Single swaps in a minibinder against MraZ

The target was the bacterial transcriptional regulator MraZ.

Target sequence: MALFLSTFINKVDQKGRISVPAPYRAALKGQSFKGVVAFRSYRAAVIEACAMDRMEQLSQSVDLLEQFSEEQDDLASTIFADSHQIPIDGDGRIVLPPQLIEHAGIKNQAAFVGRGATFQIWEPKAFEDHQNEARVRARERRATLALAPRDTSRDTSRDKDR

Starting binder sequence: SFNPSAEELVEVLFMIFDPLYAGGLKEDKEQMGEVTPEMEKTFRDNFYDFDFFVMFFVLAPRMPPEEFEKVMVAFDARMAQL

Here is the predicted structure of the unmutated complex.
């Protein structure tokens, strides 16, 4: 499986062109498609991305839900309908579609953020703010646990703030 | 016509995700060497979150928003039990 680690910030030109980090290009070698599959995150102003083989794997797994649907082909087509298959050019760059740029609020820079089997593309300030908010929430949870007289594992309401 | 509860649907989704994760983790451990419990938890959470997010494109158009919100809540609760 392709593995995406670390964060890289690269320039975005006026056409939406951006260099894919060299480690990410190495992870994409041997995939059925020389490029990335990218789509809008429903949870945040972020671009979700993966290798084609990862998306194909999930698409095949969706067919196992056919007992919950009248149309198997509709399920697979639904996954790909909102995704962009973006080729990496000979210089190691991709062109971000305008829909994805607008959704993520990307201007002249973007951050490639590794998440293991997948990655994300962020506007860099938005990513920094997200990280700071996560650190604040982690400190607040730790302070709450330090004040609680019992094991807080029974209070799952805070873990539902995704 | 089968009409699962939000919890039943999430269990079906985990039946799909679990073998994908197990195969992916094995390959990634071979590339990474030793994996700490903290690293494994992060990979697991990101893996399942991405897979559920892709299922959003399948599930959300096929149910009322209120019902899909119940599925999201059930998914988050199931993740907390891992």
């Amino acid at each position: 499986m392709a593995l995406f680690l670390s964060t890289f910030i690269n320039k975005v030109d006026q056409k939406g062109r951006i260099s894919v980090p060299a480690p990410y290009r190495a992870a994409l070698k041997g995939q059925s498609f020389k490029g990335v599959v990218a789509f809008r995150s429903y949870r945040a102003a972020v671009i979700e991305a993966c290798a084609m083989d990862r998306m194909e794997q999930l698409s095949q797994s969706v067919d196992l839900l056919e007992q919950f649907s009248e149309e198997q082909d509709d399920l697979a087509s639904t996954i790909f309908a909102d995704s962009h298959q973006i080729p990496i050019d000979g210089d190691g760059r991709i062109v971000l579609p305008p829909q994805l740029i607008e959704h993520a609020g990307i201007k002249n820079q973007a951050a490639f953020v590794g998440r293991g089997a997948t990655f994300q593309i962020w506007e860099p300030k938005a990513f920094e703010d997200h990280q700071n908010e996560a650190r604040v929430r982690a400190r607040e949870r730790r302070a709450t646990l330090a004040l609680a007289p019992r094991d807080t594992s029974r209070d799952t309401s805070r873990d539902k703030d995704r | 016509s089968f009409n699962p509860s939000a919890e039943e649907l999430v269990e079906v989704l985990f039946m799909i995700f679990d073998p994908l994760y197990a195969g992916g983790l094995k390959e990634d451990k071979e590339q990474m060497g030793e994996v700490t419990p903290e690293m494994e938890k992060t990979f697991r959470d990101n893996f399942y979150d991405f897979d559920f997010f892709v299922m959003f494109f399948v599930l959300a158009p096929r149910m009322p928003p209120e019902e899909f919100e119940k599925v999201m809540v059930a998914f988050d609760a199931r993740m907390a039990q891992l």

Every structure and binding effect described here was computed rather than measured.

The first mutant carried Asn46Trp, in the binder's second helix, where the asparagine had lain against the target's Arg115 and hydrogen-bonded to its backbone and side chain. Grafting this swap onto the starting design greatly loosened its predicted grip, so the start remained the incumbent, the best design so far. The mutant could not be placed reliably on the target. Tryptophan was probably too bulky for the site and unable to reproduce the amide's hydrogen bonds.

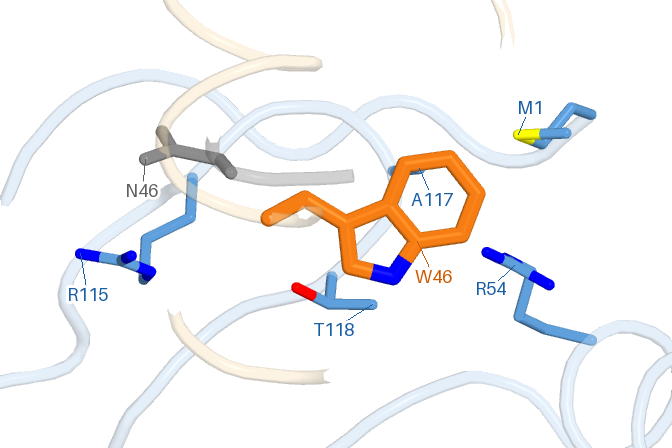
Asn46Trp laid onto the earlier design's pose, with the old side chain gray, the new one orange and target residues, including Arg115, Ala117 and Thr118, blue. These views use one predicted model apiece and draw its polar contacts as dashes; a bond that most other predictions lack is treated as absent in the text.

Phe56Leu, further along that helix, replaced a ring that had rested on the target's Tyr42. This form of the binder was predicted to grip more tightly and became the incumbent. Leucine kept the Tyr42 contact, while the binder's Phe2, Leu9 and Ile16 gained contacts with the target's Gln67, Phe68 and Leu64, respectively, and binder Val58 left target Val62. The smaller hydrophobic side chain may have let the helices settle more favorably.

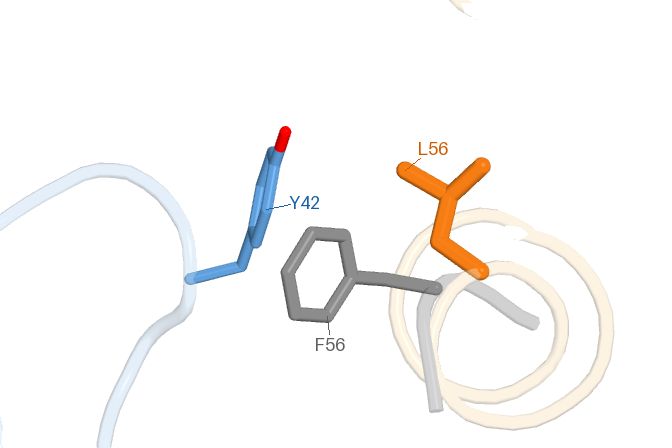
Phe56Leu beside the target's Tyr42.

Leu13Phe enlarged a first-helix residue that had touched the target's Leu65. Compared with the incumbent, this mutant showed a loss of computed affinity and was set aside. The phenylalanine found no lasting partner, and contacts shifted elsewhere, with the binder's Phe2 and Leu9 losing those they had just gained. The rigid ring possibly fitted poorly where a branched side chain had sat.

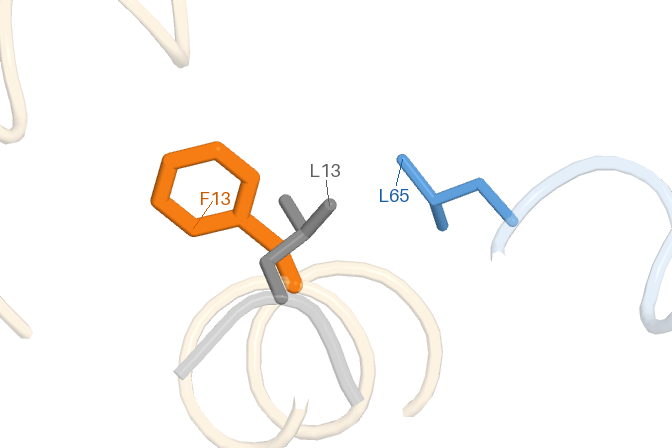
Leu13Phe with the target's Leu65.

Asp51Tyr, in the second helix, replaced an aspartate that had formed a salt bridge with the target's Arg54 and touched its Leu58. In this mutant, modelled binding was far weaker than in the incumbent, which was retained. No dependable bound arrangement emerged, but a neutral tyrosine cannot balance an arginine's charge, and this was a likely cost.

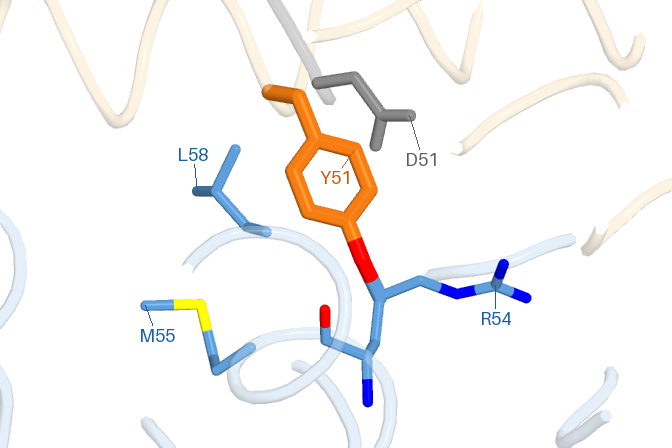
Asp51Tyr near the target's Arg54, Met55 and Leu58.

Glu27Arg reversed the charge of a first-helix residue that had hydrogen-bonded to the backbone of the target's Met1. The predicted effect on affinity was detrimental, and the swap was dropped. Arginine only grazed Met1. A long, positive side chain may have been ill suited to the target's amino terminus, which would ordinarily carry some positive charge itself.

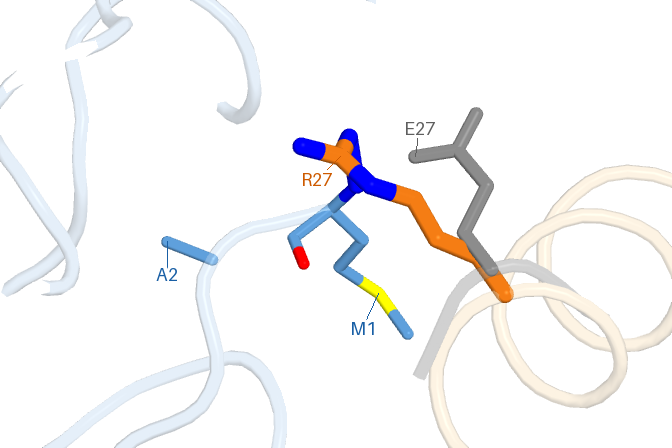
Glu27Arg with the target's Met1 and Ala2.

Asp28Tyr changed the neighboring binder residue, which had lain against the target's Met1 and Leu3. The swap greatly strengthened predicted binding and joined Phe56Leu in the incumbent. Tyrosine rested on Leu3, and the binder's Gln31, Met32 and Phe43 gained contacts with the target's Leu3, Leu5 and Met1, respectively, although its Phe2, Leu9 and Phe47 lost contacts. An aromatic ring probably suited this hydrophobic stretch better than a carboxylate, which is costly to shield from water.

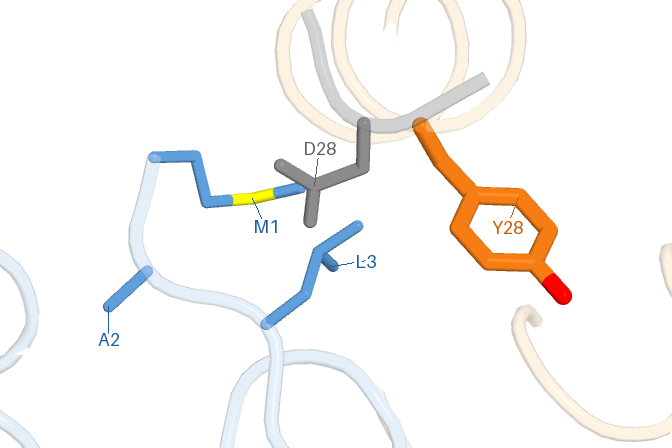
Asp28Tyr alongside the target's Met1, Ala2 and Leu3.

Asp51Tyr was then tried on the new incumbent, whose aspartate still paired with the target's Arg54 and touched Leu58. Adding the swap sharply loosened the modelled grip, and it was again rejected. This time tyrosine could be seen lying against both residues and hydrogen-bonding to Arg54. However, the salt bridge was gone, binder Phe47 left Arg54, and binder Asn46 lost its hydrogen bond to the side chain of target Arg115. A neutral hydrogen bond apparently could not replace the compact charge pair.

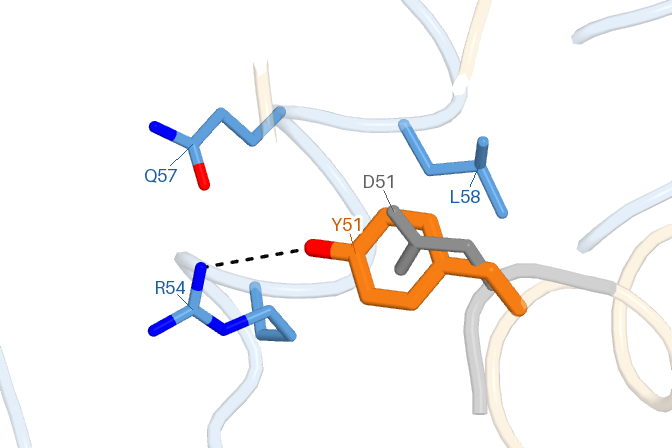
Asp51Tyr with the target's Arg54, Gln57 and Leu58.

Asn46Val put a small hydrophobic residue in place of the second-helix amide that had hydrogen-bonded to the target's Arg115. The valine form was predicted to hold the target less tightly and was not kept. It still touched Arg115 but made no hydrogen bonds to it. Their loss probably outweighed a salt bridge gained between binder Asp49 and target Arg43.

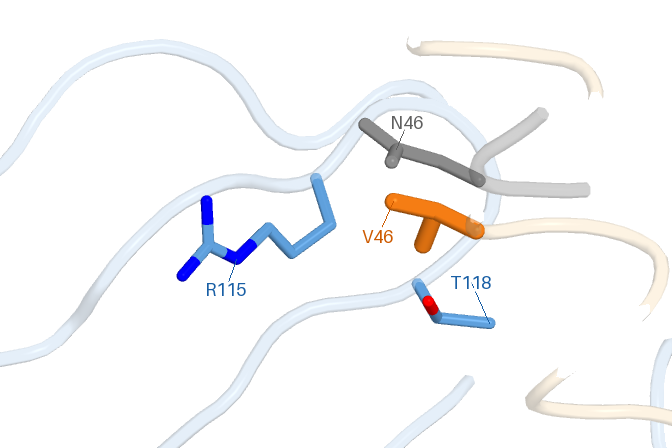
Asn46Val beside the target's Arg115 and Thr118.

Phe52Glu introduced an acid into the second helix, where the ring had only brushed the target's Arg43. Relative to the incumbent, the mutant lost predicted affinity and was discarded. Both Glu52 and the binder's Asp49 formed salt bridges with Arg43, while its Asp76 lost one. These contacts did not readily explain the result, though the ring may have helped support the binder's own fold.

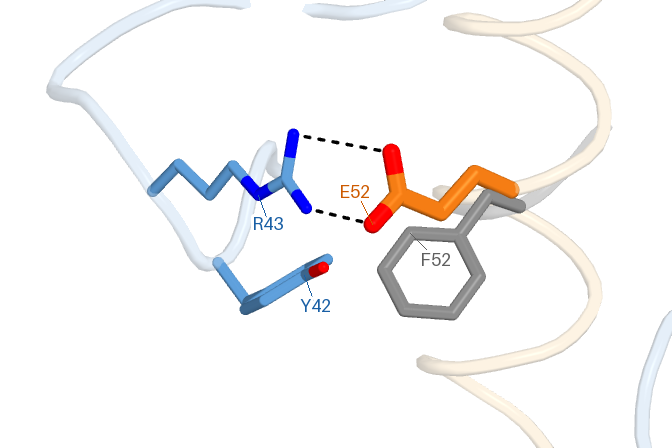
Phe52Glu near the target's Tyr42 and Arg43.

Asn3Gln lengthened a residue in the binder's opening loop that had hydrogen-bonded to the target's Glu70. In this mutant, computed binding was about as strong as in the incumbent, which stayed in place. Glutamine made no persistent contact, suggesting that the original hydrogen bond had contributed little.

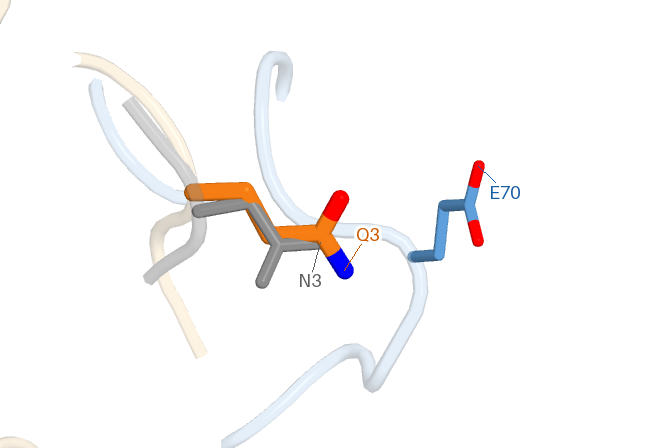
Asn3Gln with the target's Glu70.

Glu27Asp shortened the first-helix acid that had touched the target's Met1 and hydrogen-bonded to its backbone. Essentially no effect on affinity was predicted, and glutamate was retained. Aspartate stayed against Met1 without the hydrogen bond. Taken with Glu27Arg, this suggested that charge or size mattered more here than that particular bond.

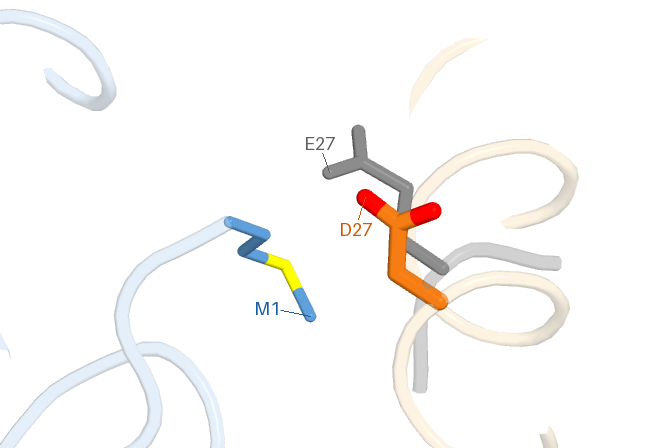
Glu27Asp beside the target's Met1.

Asp76Thr, in the third helix, removed an acid that had formed a salt bridge with the target's Arg43 and touched its Arg158. The swap left modelled binding about the same and was not carried forward. Threonine had no stable partner on the target, so the salt bridge seemed dispensable, as charge pairs exposed to water often are.

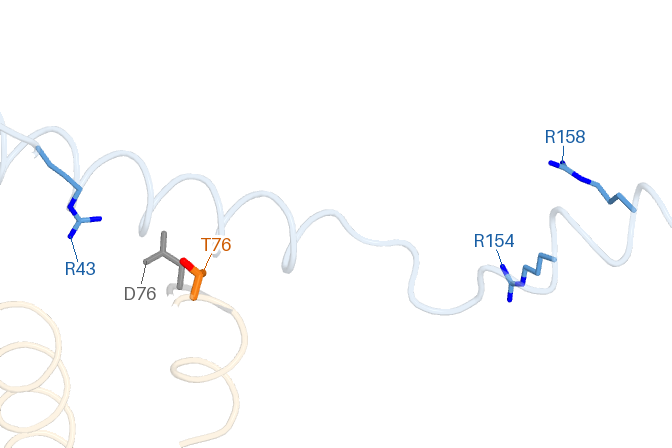
Asp76Thr with the target's Arg43, Arg154 and Arg158.

Asn46Gly removed the second-helix side chain that had engaged both the backbone and the side chain of the target's Arg115. Introducing it into the incumbent loosened the predicted grip, so asparagine stayed. Glycine made only glancing contact with the target's Arg115 and Thr118. It can also destabilize a helix, but the simplest explanation covering tryptophan, valine and glycine alike was the loss of the amide's hydrogen bonds.

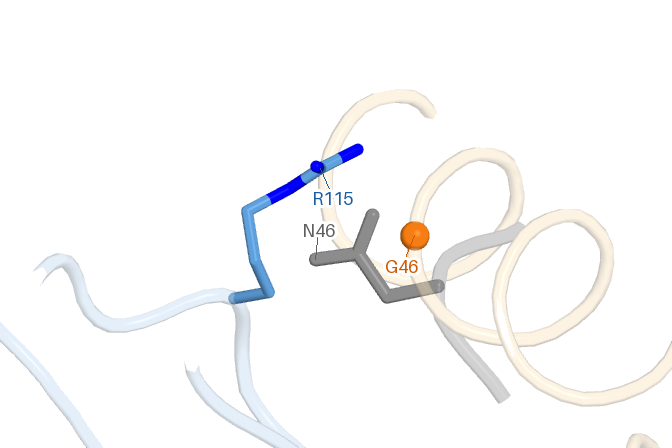
Asn46Gly beside the target's Arg115.

Phe53Glu placed an acid in the second helix, where the ring had lain against the target's Arg43 and Glu48. This form was predicted to grip far more tightly and became the incumbent. Glutamate hydrogen-bonded to the target's Ser41 and to the backbone of its Tyr42 and Arg43, formed a salt bridge with Arg43, and touched Phe39. The binder's Asp49 also gained a salt bridge and a backbone hydrogen bond with Arg43, while its Asp76 lost its pairing. The target loop seemingly offered a cradle of hydrogen-bond donors that a ring could not use, enough to offset the like charge of nearby Glu48. The acid at binder position 52 had found no such cradle.

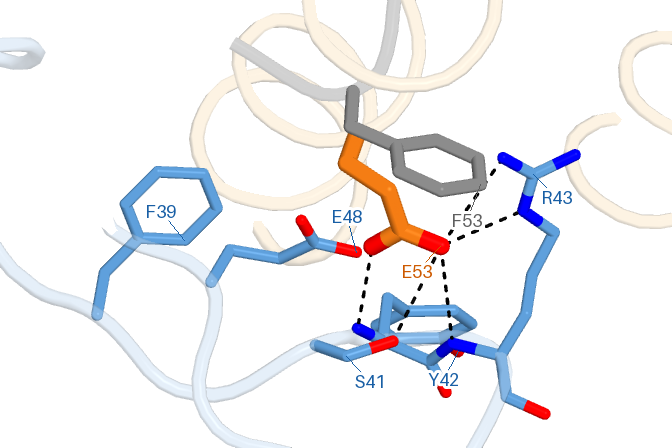
Phe53Glu among the target's Phe39, Ser41, Tyr42, Arg43 and Glu48.

Phe17Trp enlarged a first-helix ring that had made no consistent contact with the target. Against the incumbent, the mutant showed no appreciable change in expected affinity and was not adopted. Tryptophan just reached the target's Leu58, presumably too lightly to matter.

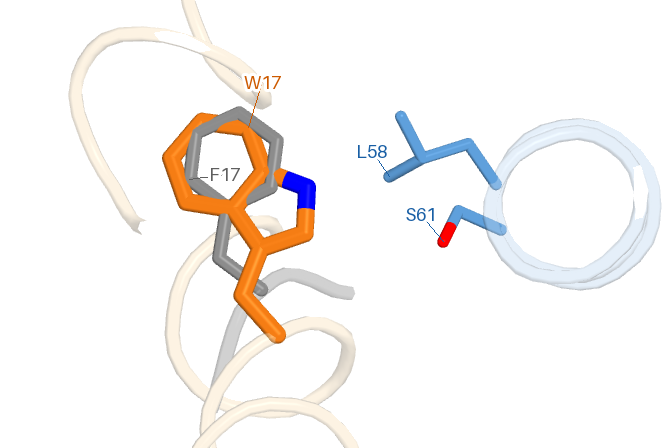
Phe17Trp near the target's Leu58 and Ser61.

Phe57Asn replaced a second-helix ring that had rested on the target's Asp82. In this mutant, predicted binding was roughly as strong as in the incumbent, which was kept. Asparagine merely skimmed the target's Phe39, Arg40, Tyr42 and Asp82, implying that the ring had not been a major anchor.

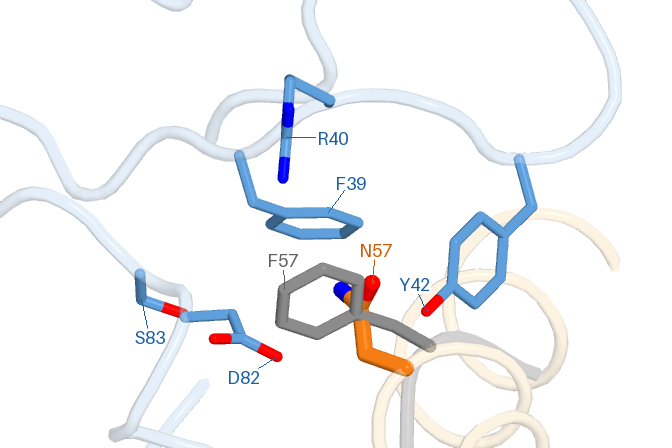
Phe57Asn with the target's Phe39, Arg40, Tyr42 and Asp82.

The best design overall combined Asp28Tyr, Phe53Glu and Phe56Leu. It ranked far above the start in predicted binding, and its interface was modelled with confidence.

Final binder sequence: SFNPSAEELVEVLFMIFDPLYAGGLKEYKEQMGEVTPEMEKTFRDNFYDFDFEVMLFVLAPRMPPEEFEKVMVAFDARMAQL

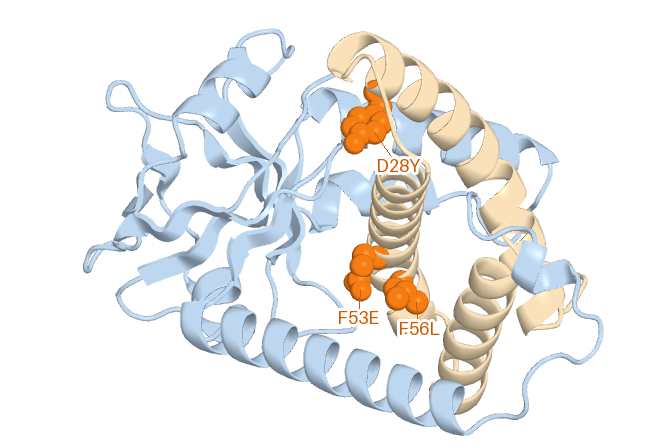
The whole final complex, with the target pale blue, the binder pale orange and the side chains that differ from the start as orange spheres.

Taken together, the predictions favored precisely placed polar anchors on the binder's second helix: an asparagine at 46 for the target's Arg115, an aspartate at 51 for its Arg54, and a glutamate at 53 for its loop from Ser41 to Arg43. They also favored tyrosine over aspartate at binder position 28, against the target's hydrophobic amino-terminal stretch, and leucine over phenylalanine at 13 and 56. Either acid served at 27. Around these positions, the binder's Ile16, Leu20, Phe50, Val54 and Val58 covered a largely hydrophobic target surface that included Phe39, Leu58, Val62 and Ile79, although no swap tested them.

The predictions disfavored replacing the anchors at binder positions 46 and 51 with side chains lacking their chemistry, placing arginine at 27, or exchanging Phe52 for glutamate, despite the salt bridge gained. Binder positions 3, 17, 57 and 76 tolerated the swaps tried. In these models, an added charge served best where the target offered it hydrogen bonds as well as an opposite charge.